User: The target is a STAS domain-containing protein from a Chloroflexota bacterium: MSNTLFLNATTPESMKVISQLDEQGHKSRIANSLQAAIRALEEHVPDLVVIDASLEFSSTTALIYIRNMFSGEIAAYGEKISAATRQLLVHLGVTVILRSISEIASLLLSRSSAHALKGAA

The starting design is a 64-residue minibinder: NPKKIRAIRNLTPVYKTFQRLIPIFKESVKKADGKDKKDYIKMLNILIAGAAEIKGLIIEVINQ

A model of the two together, with the target as the first chain:
């Protein structure tokens, strides 16, 4: 069972995708502020943190804080990610950068299938 | 004050990360041109302002 923390996933589309993941046994939490993210990490360490990289300066400090507080995997999504934002993400160890939250969901579902097969063995 | 110590412990590596990134983005600004250069300048300014903000928070916590 995987646990994902979504940062700033506030659009109706994001909420729908996250709800669909939850229905398929994929536990998700949403944090819409740095303080909410800190509380969520203290409450339970997720397997993955996912950020909306289309949010520029308002999330940069939060991302840097999260990177220092959380040693696990961080993935990002966004349709129009600037070269500067991409460089920031790479330097913070973000290795998965996709175009949309739907692509993030597909990745999570694919990983859950592979992980469950390995864990069951 | 254990809350003060933990806040400083958490904020210090954040400040150090900002300081590590600033020279990297200064170099990117220097190398870039056109639209990319504008985007790198914007990010550099965000990093400088963020570093100053985190430093101010650390100083404020120390002085409480």
């Amino acid at each position: 069972m995987s646990n994902t923390l979504f940062l700033n996933a506030t659009t109706p589309e994001s909420m729908k995708v996250i709800s669909q993941l939850d229905e398929q046994g994929h536990k998700s939490r949403i944090a819409n502020s740095l303080q909410a993210a800190i509380r969520a990490l203290e409450e339970h360490v997720p397997d993955l943190v996912v950020i909306d990289a289309s949010l520029e300066f308002s999330s940069t400090t939060a991302l840097i804080y999260i990177r220092n507080m959380f040693s696990g995997e961080i993935a990002a999504y966004g349709e129009k990610i600037s070269a500067a934002t991409r460089q920031l993400l790479v330097h913070l160890g973000v290795t998965v950068i996709l175009r949309s939250i739907s692509e993030i969901a597909s990745l999570l579902l694919s990983r859950s299938s592979a992980h469950a097969l390995k864990g069951a063995a | 004050n254990p809350k003060k110590i933990r806040a400083i412990r958490n904020l210090t590596p954040v400040y150090k990360t900002f300081q590590r990134l600033i020279p990297i983005f200064k170099e990117s600004v220097k190398k870039a041109d056109g639209k990319d250069k504008k985007d790198y300048i914007k990010m550099l300014n965000i990093l400088i302002a963020g570093a100053a903000e985190i430093k101010g928070l650390i100083i404020e916590v120390i002085n409480q």

Where do they meet?

Expert: Two binder helices cover a mostly helical face of the target. The first runs from target Tyr65 and Asn68, past Thr61 and Ile64, to Ala84, Gln87, Leu88 and His91. The second spans target Phe57 and the region around Ala84, with a salt bridge from binder Lys42 to target Glu56. All structures and outcomes here are predictions, with no measurements behind them.

User: Each trial builds on the baseline, the best design so far. What does Y40A do?

Expert: Binder Tyr40, on the second helix, rests against target Ala83, Ala84 and Gln87, and hydrogen-bonds to that glutamine. The substitution is predicted to be helpful and joins the baseline. Alanine only grazes target Ala84. Binder Leu21 shifts from target Ile64 to Leu88, binder Ile46 and Ala49 gain target Glu56 and Phe57 respectively, and binder Met43 leaves target Ala84 and Thr85. Removing the bulky ring may let the helices settle more comfortably.

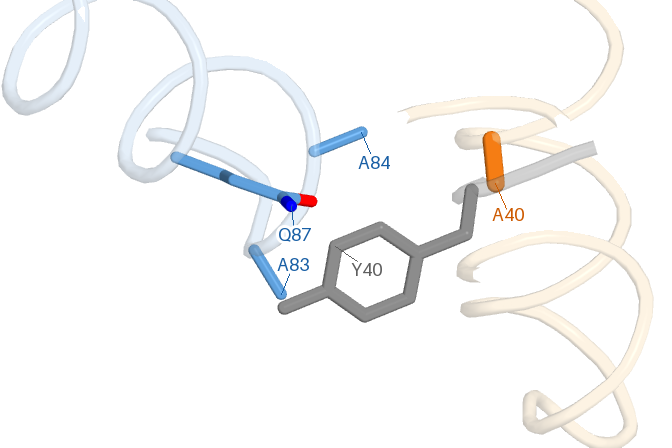
Y40A beside target Ala83, Ala84 and Gln87, with the old side chain gray, the new one orange and target residues blue. Only one of the repeated predictions is pictured each time, with dashes for its possible hydrogen bonds; the description keeps to bonds found in a majority of the models.

User: What about L11F?

Expert: Binder Leu11, on the first helix, just brushes target Tyr65. The prediction is about level, so the baseline stays. Phenylalanine sits against target Ile38 and Tyr65, but this extra contact at the edge apparently adds little.

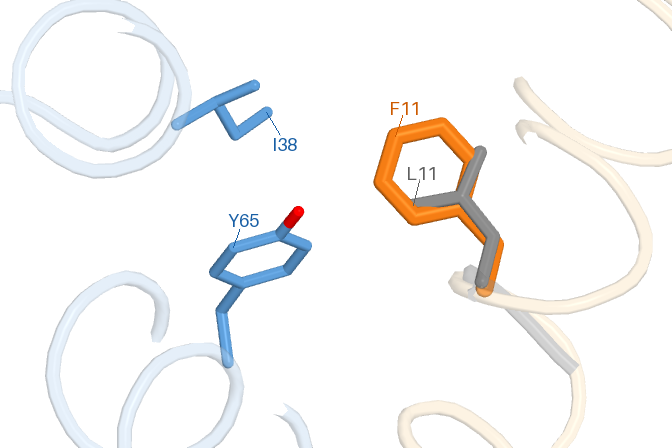
L11F with target Ile38 and Tyr65.

User: And N10Y, next door?

Expert: Binder Asn10 lies against target Met69. The substitution is predicted to be harmless, though it is not kept. Tyrosine finds no stable partner, while binder Ile54 gains target Tyr65. The asparagine's contact seems dispensable.

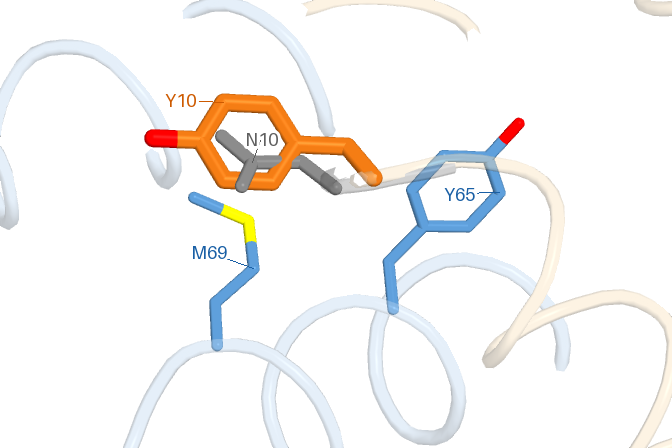
N10Y with target Tyr65 and Met69.

User: How does R20L fare?

Expert: Binder Arg20, on the first helix, skims target His91. This trial comes out neither ahead nor behind in the prediction, and arginine stays. Leucine makes no lasting target contact, so its hydrophobic surface probably has nothing to cover.

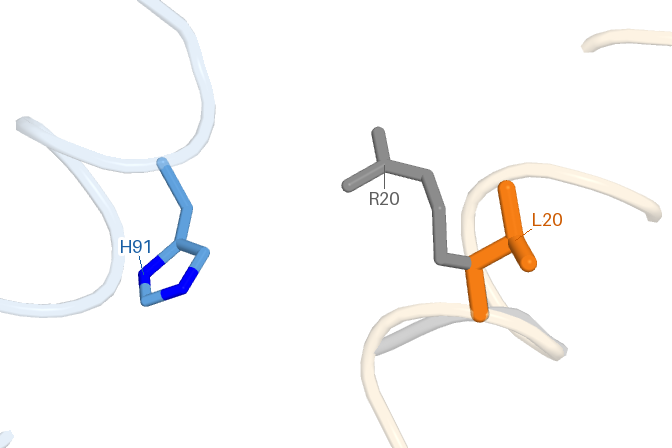
R20L with target His91.

User: What happens with N10D+F25Y?

Expert: Binder Asn10 touches target Met69, while binder Phe25, farther along the same helix, nestles against target Ala84, Gln87 and Leu88. The pair is predicted to be harmless and is not adopted. Both new residues keep those contacts, and tyrosine adds hydrogen bonding to the target backbone at Ala84 and Leu88. That may only repay the cost of taking its hydroxyl out of water.

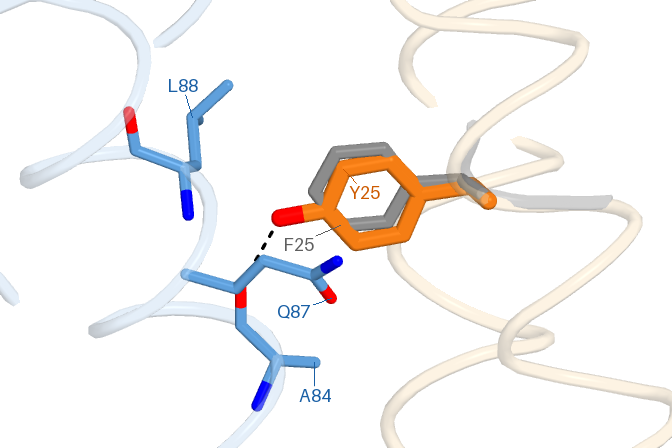
F25Y with target Ala84, Gln87 and Leu88.

User: What about E53R+I54V?

Expert: On the second helix, binder Glu53 leans on target Phe57, and binder Ile54 on target Thr61. The prediction hardly moves, and neither substitution is kept. Arginine still lies against target Phe57, while the shorter valine loses regular contact with the target. Glutamate and arginine may both meet the ring through their carbon stems, which would make their charge secondary.

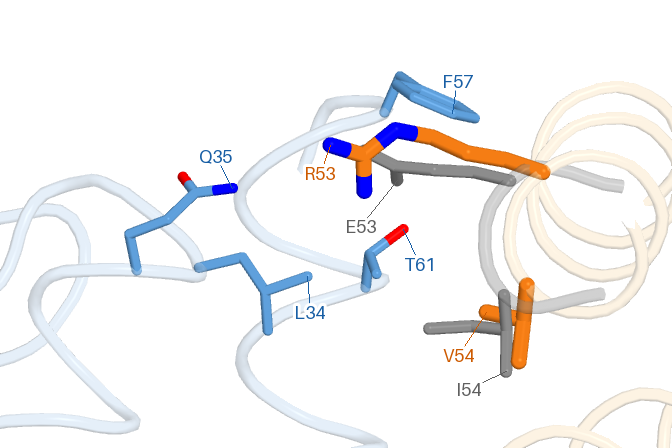
E53R+I54V with target Leu34, Gln35, Phe57 and Thr61.

User: And F25Y alone?

Expert: Binder Phe25 again starts against target Ala84, Gln87 and Leu88. The predicted result is roughly a tie, so phenylalanine remains. Tyrosine shows the same packing and backbone hydrogen bonding as before, and the tie suggests that N10D is not masking a benefit in the earlier pair. Either ring appears to fit.

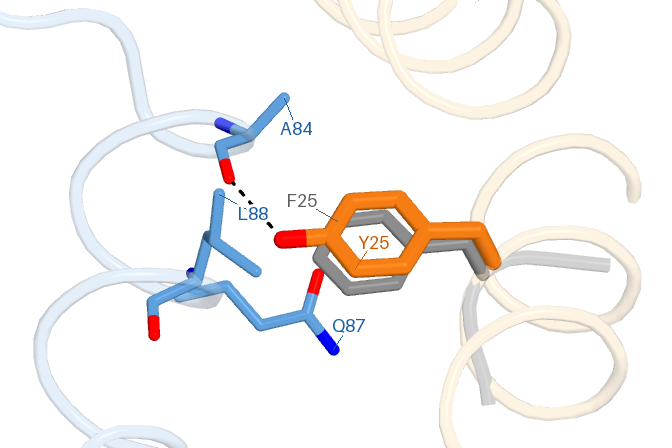
F25Y with target Ala84, Gln87 and Leu88.

User: What does F18L+I54Q do?

Expert: Binder Phe18, midway along the first helix, covers target Thr61 and Ile64, and binder Ile54 meets the same threonine from the second helix. The pair comes out behind in the prediction and is dropped. Leucine reaches only target Ile64, and glutamine just grazes target Thr61. Binder Val14 moves from target Asn68 to Ile64, binder Pro13 and Lys42 gain target Asn68 and Phe57 respectively, and binder Asn10 and Leu21 lose target Met69 and Leu88. Uncovering target Thr61 is a plausible cause, but this trial cannot divide the blame between the substitutions.

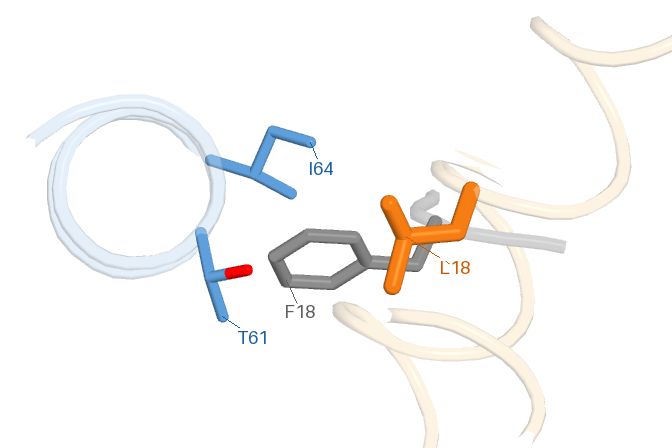
F18L with target Thr61 and Ile64.

User: How about V14K?

Expert: Binder Val14, on the first helix, sits against target Tyr65 and Asn68. Lysine is predicted to be harmless there, and the baseline is unchanged. It keeps both partners. Nearby, binder Phe18 gains target Tyr65, binder Arg20 hydrogen-bonds to the backbone of target His91, and binder Leu21 trades target Leu88 for Ile64. Binder Asn10 and Ile46 let go of target Met69 and Glu56 respectively. The position is probably open enough for lysine to pack with its stem while leaving its charge in water.

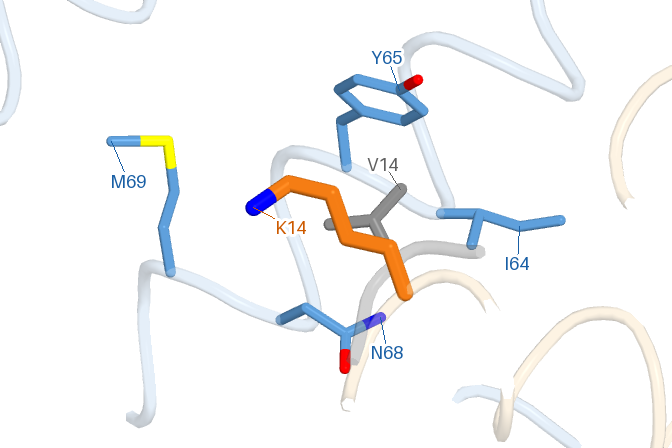
V14K with target Ile64, Tyr65, Asn68 and Met69.

User: What comes of M43F+E53R?

Expert: Binder Met43, on the second helix, touches target Leu88, and binder Glu53 touches target Phe57. The pair is about even with the baseline in the prediction and is left out. Phenylalanine spreads across target Leu55, Ala84, Thr85 and Leu88, while arginine only skims target Phe57. Binder Lys42 hydrogen-bonds to the backbone of target Leu55, and binder Leu21 moves from target Leu88 to Leu92. Binder Asn10 and Ala49 lose target Met69 and Phe57 respectively. The fuller packing around the new ring may be offset by looser contact elsewhere.

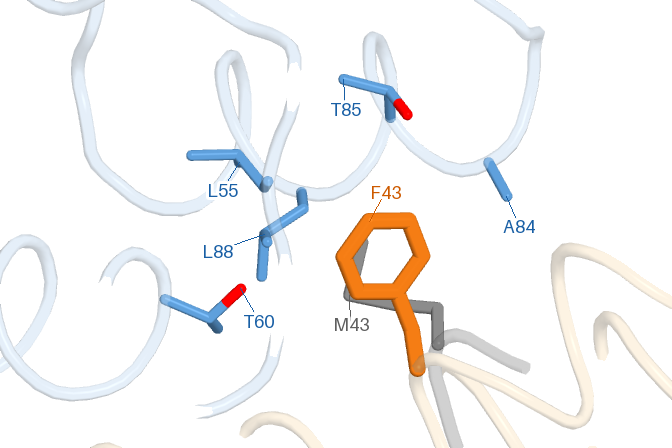
M43F with target Leu55, Thr60, Ala84, Thr85 and Leu88.

User: And L11E+V14L?

Expert: Binder Leu11 has only a glancing contact with target Tyr65, while binder Val14 rests on target Tyr65 and Asn68. Together the substitutions are predicted to be harmful, so both are discarded. Glutamate has no consistent partner, and the new leucine adds target Ile64 to valine's contacts. Farther along, binder Leu21 exchanges target His91 for Ile64, and binder Asp39 exchanges target Ser82 for Phe57. Binder Lys42 also gains target Phe57, and binder Asn10 loses target Met69. Leucine's forked end may nudge the binder out of position where flexible lysine can bend away, or the new negative charge may be the trouble. Neither substitution is tested alone.

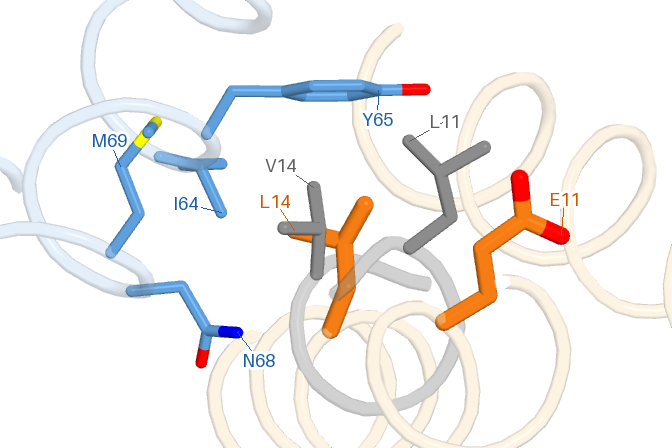
L11E+V14L with target Ile64, Tyr65, Asn68 and Met69.

User: How does F18T fare?

Expert: The ring of binder Phe18 lies across target Thr61 and Ile64. This trial comes out behind in the prediction, and phenylalanine stays. Threonine holds target Ile64 but not Thr61. Binder Val14 and Leu21 close in on target Ile64, and binder Met43 gains target Thr85, apparently without making up the loss. Both smaller residues tried at binder position 18 miss target Thr61, which suggests that a large hydrophobic side chain is needed to fill this central space.

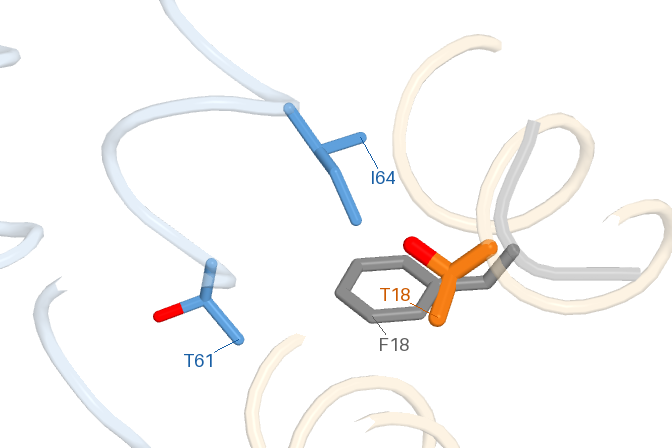
F18T with target Thr61 and Ile64.

User: What about L21M?

Expert: Binder Leu21, a turn farther along the first helix, meets target Leu88 and His91. Methionine is predicted to be harmless but is not carried forward. It touches the same residues, so one medium-sized hydrophobic side chain seems able to stand in for the other.

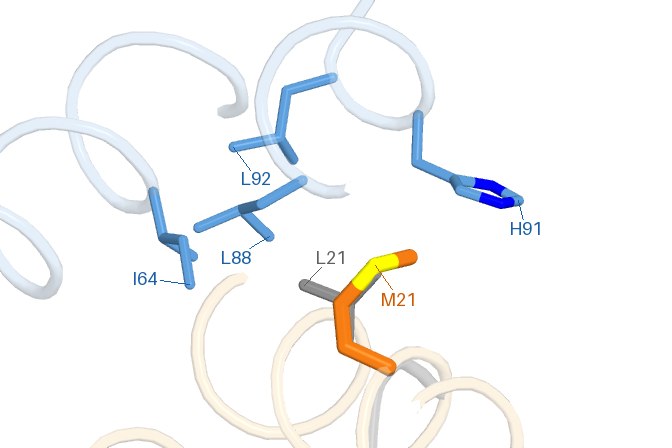
L21M with target Ile64, Leu88, His91 and Leu92.

User: What happens with P13L+E53Y?

Expert: Binder Pro13, in the first helix, lightly brushes target Asn68 and Met69, and binder Glu53 lies against target Phe57. The pair comes out ahead in the prediction, and both substitutions join Y40A in the baseline. Leucine settles against target Met69, tyrosine spans target Phe57 and Thr61, and binder Met43 gains target Leu55. An aromatic ring probably covers this patch better than glutamate or arginine. Leucine offers methionine a hydrophobic partner and generally suits a helix better than proline. Either substitution, or both, could account for the gain.

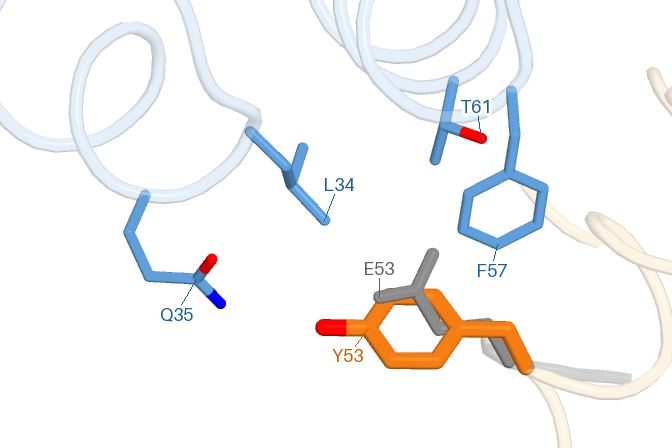
E53Y with target Leu34, Gln35, Phe57 and Thr61.

User: What does S28T do?

Expert: Binder Ser28, late in the first helix, hydrogen-bonds to target Gln87. The prediction is essentially unchanged from the new baseline, so serine remains. Threonine preserves the hydrogen bond and adds packing against the same glutamine, but its extra methyl group seems to bring little.

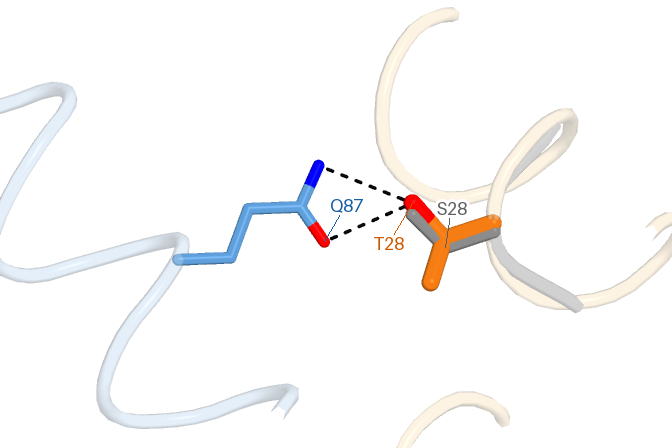
S28T with target Gln87.

User: And L13F+R20Q?

Expert: Binder Leu13 now rests on target Met69, and binder Arg20 skims target His91. The pair is predicted to be harmless, and the baseline holds. Phenylalanine leaves the methionine and only grazes target Asn68, while glutamine finds no lasting partner. This hints that the leucine's contact is not essential, although the accompanying substitution leaves that uncertain.

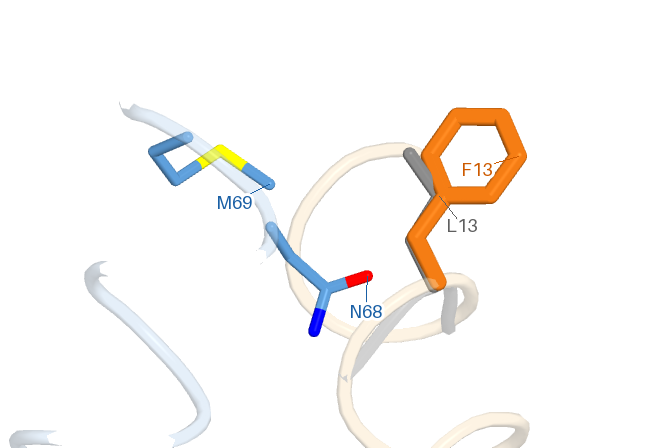
L13F with target Asn68 and Met69.

User: Which design is best overall?

Expert: It carries P13L+Y40A+E53Y and comes out far ahead of the start in the prediction, with a confidently modelled interface. Its sequence is: NPKKIRAIRNLTLVYKTFQRLIPIFKESVKKADGKDKKDAIKMLNILIAGAAYIKGLIIEVINQ

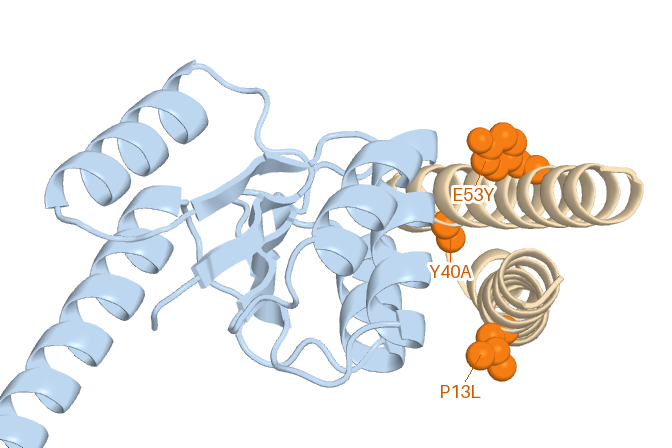
The whole final complex, with the target pale blue, the binder pale orange and the side chains of P13L+Y40A+E53Y as orange spheres.

User: What does this target want from a binder?

Expert: The predictions favor two helices with a largely hydrophobic face. On the first, they favor a large ring at binder position 18 over target Thr61 and Ile64, leucine or methionine at 21 by target Leu88 and His91, and phenylalanine or tyrosine at 25 by target Ala84. On the second, they favor small alanine at binder position 40, with hydrophobic residues at 43, 46 and 49 covering target Leu55, Phe57 and Leu88. Binder Tyr53, across target Phe57 and Thr61, is favored in combination with binder Leu13 beside target Met69.

Polar links persist from binder Thr17, Ser28 and Lys42 to target Asn68, Gln87 and Glu56 respectively, though no trial tests their removal. The predictions argue against shrinking binder Phe18, keeping bulky tyrosine at 40, or combining glutamate at 11 with leucine at 14. Added hydrophobic surface at binder positions 10, 11 and 20, along the rim, brings no predicted benefit.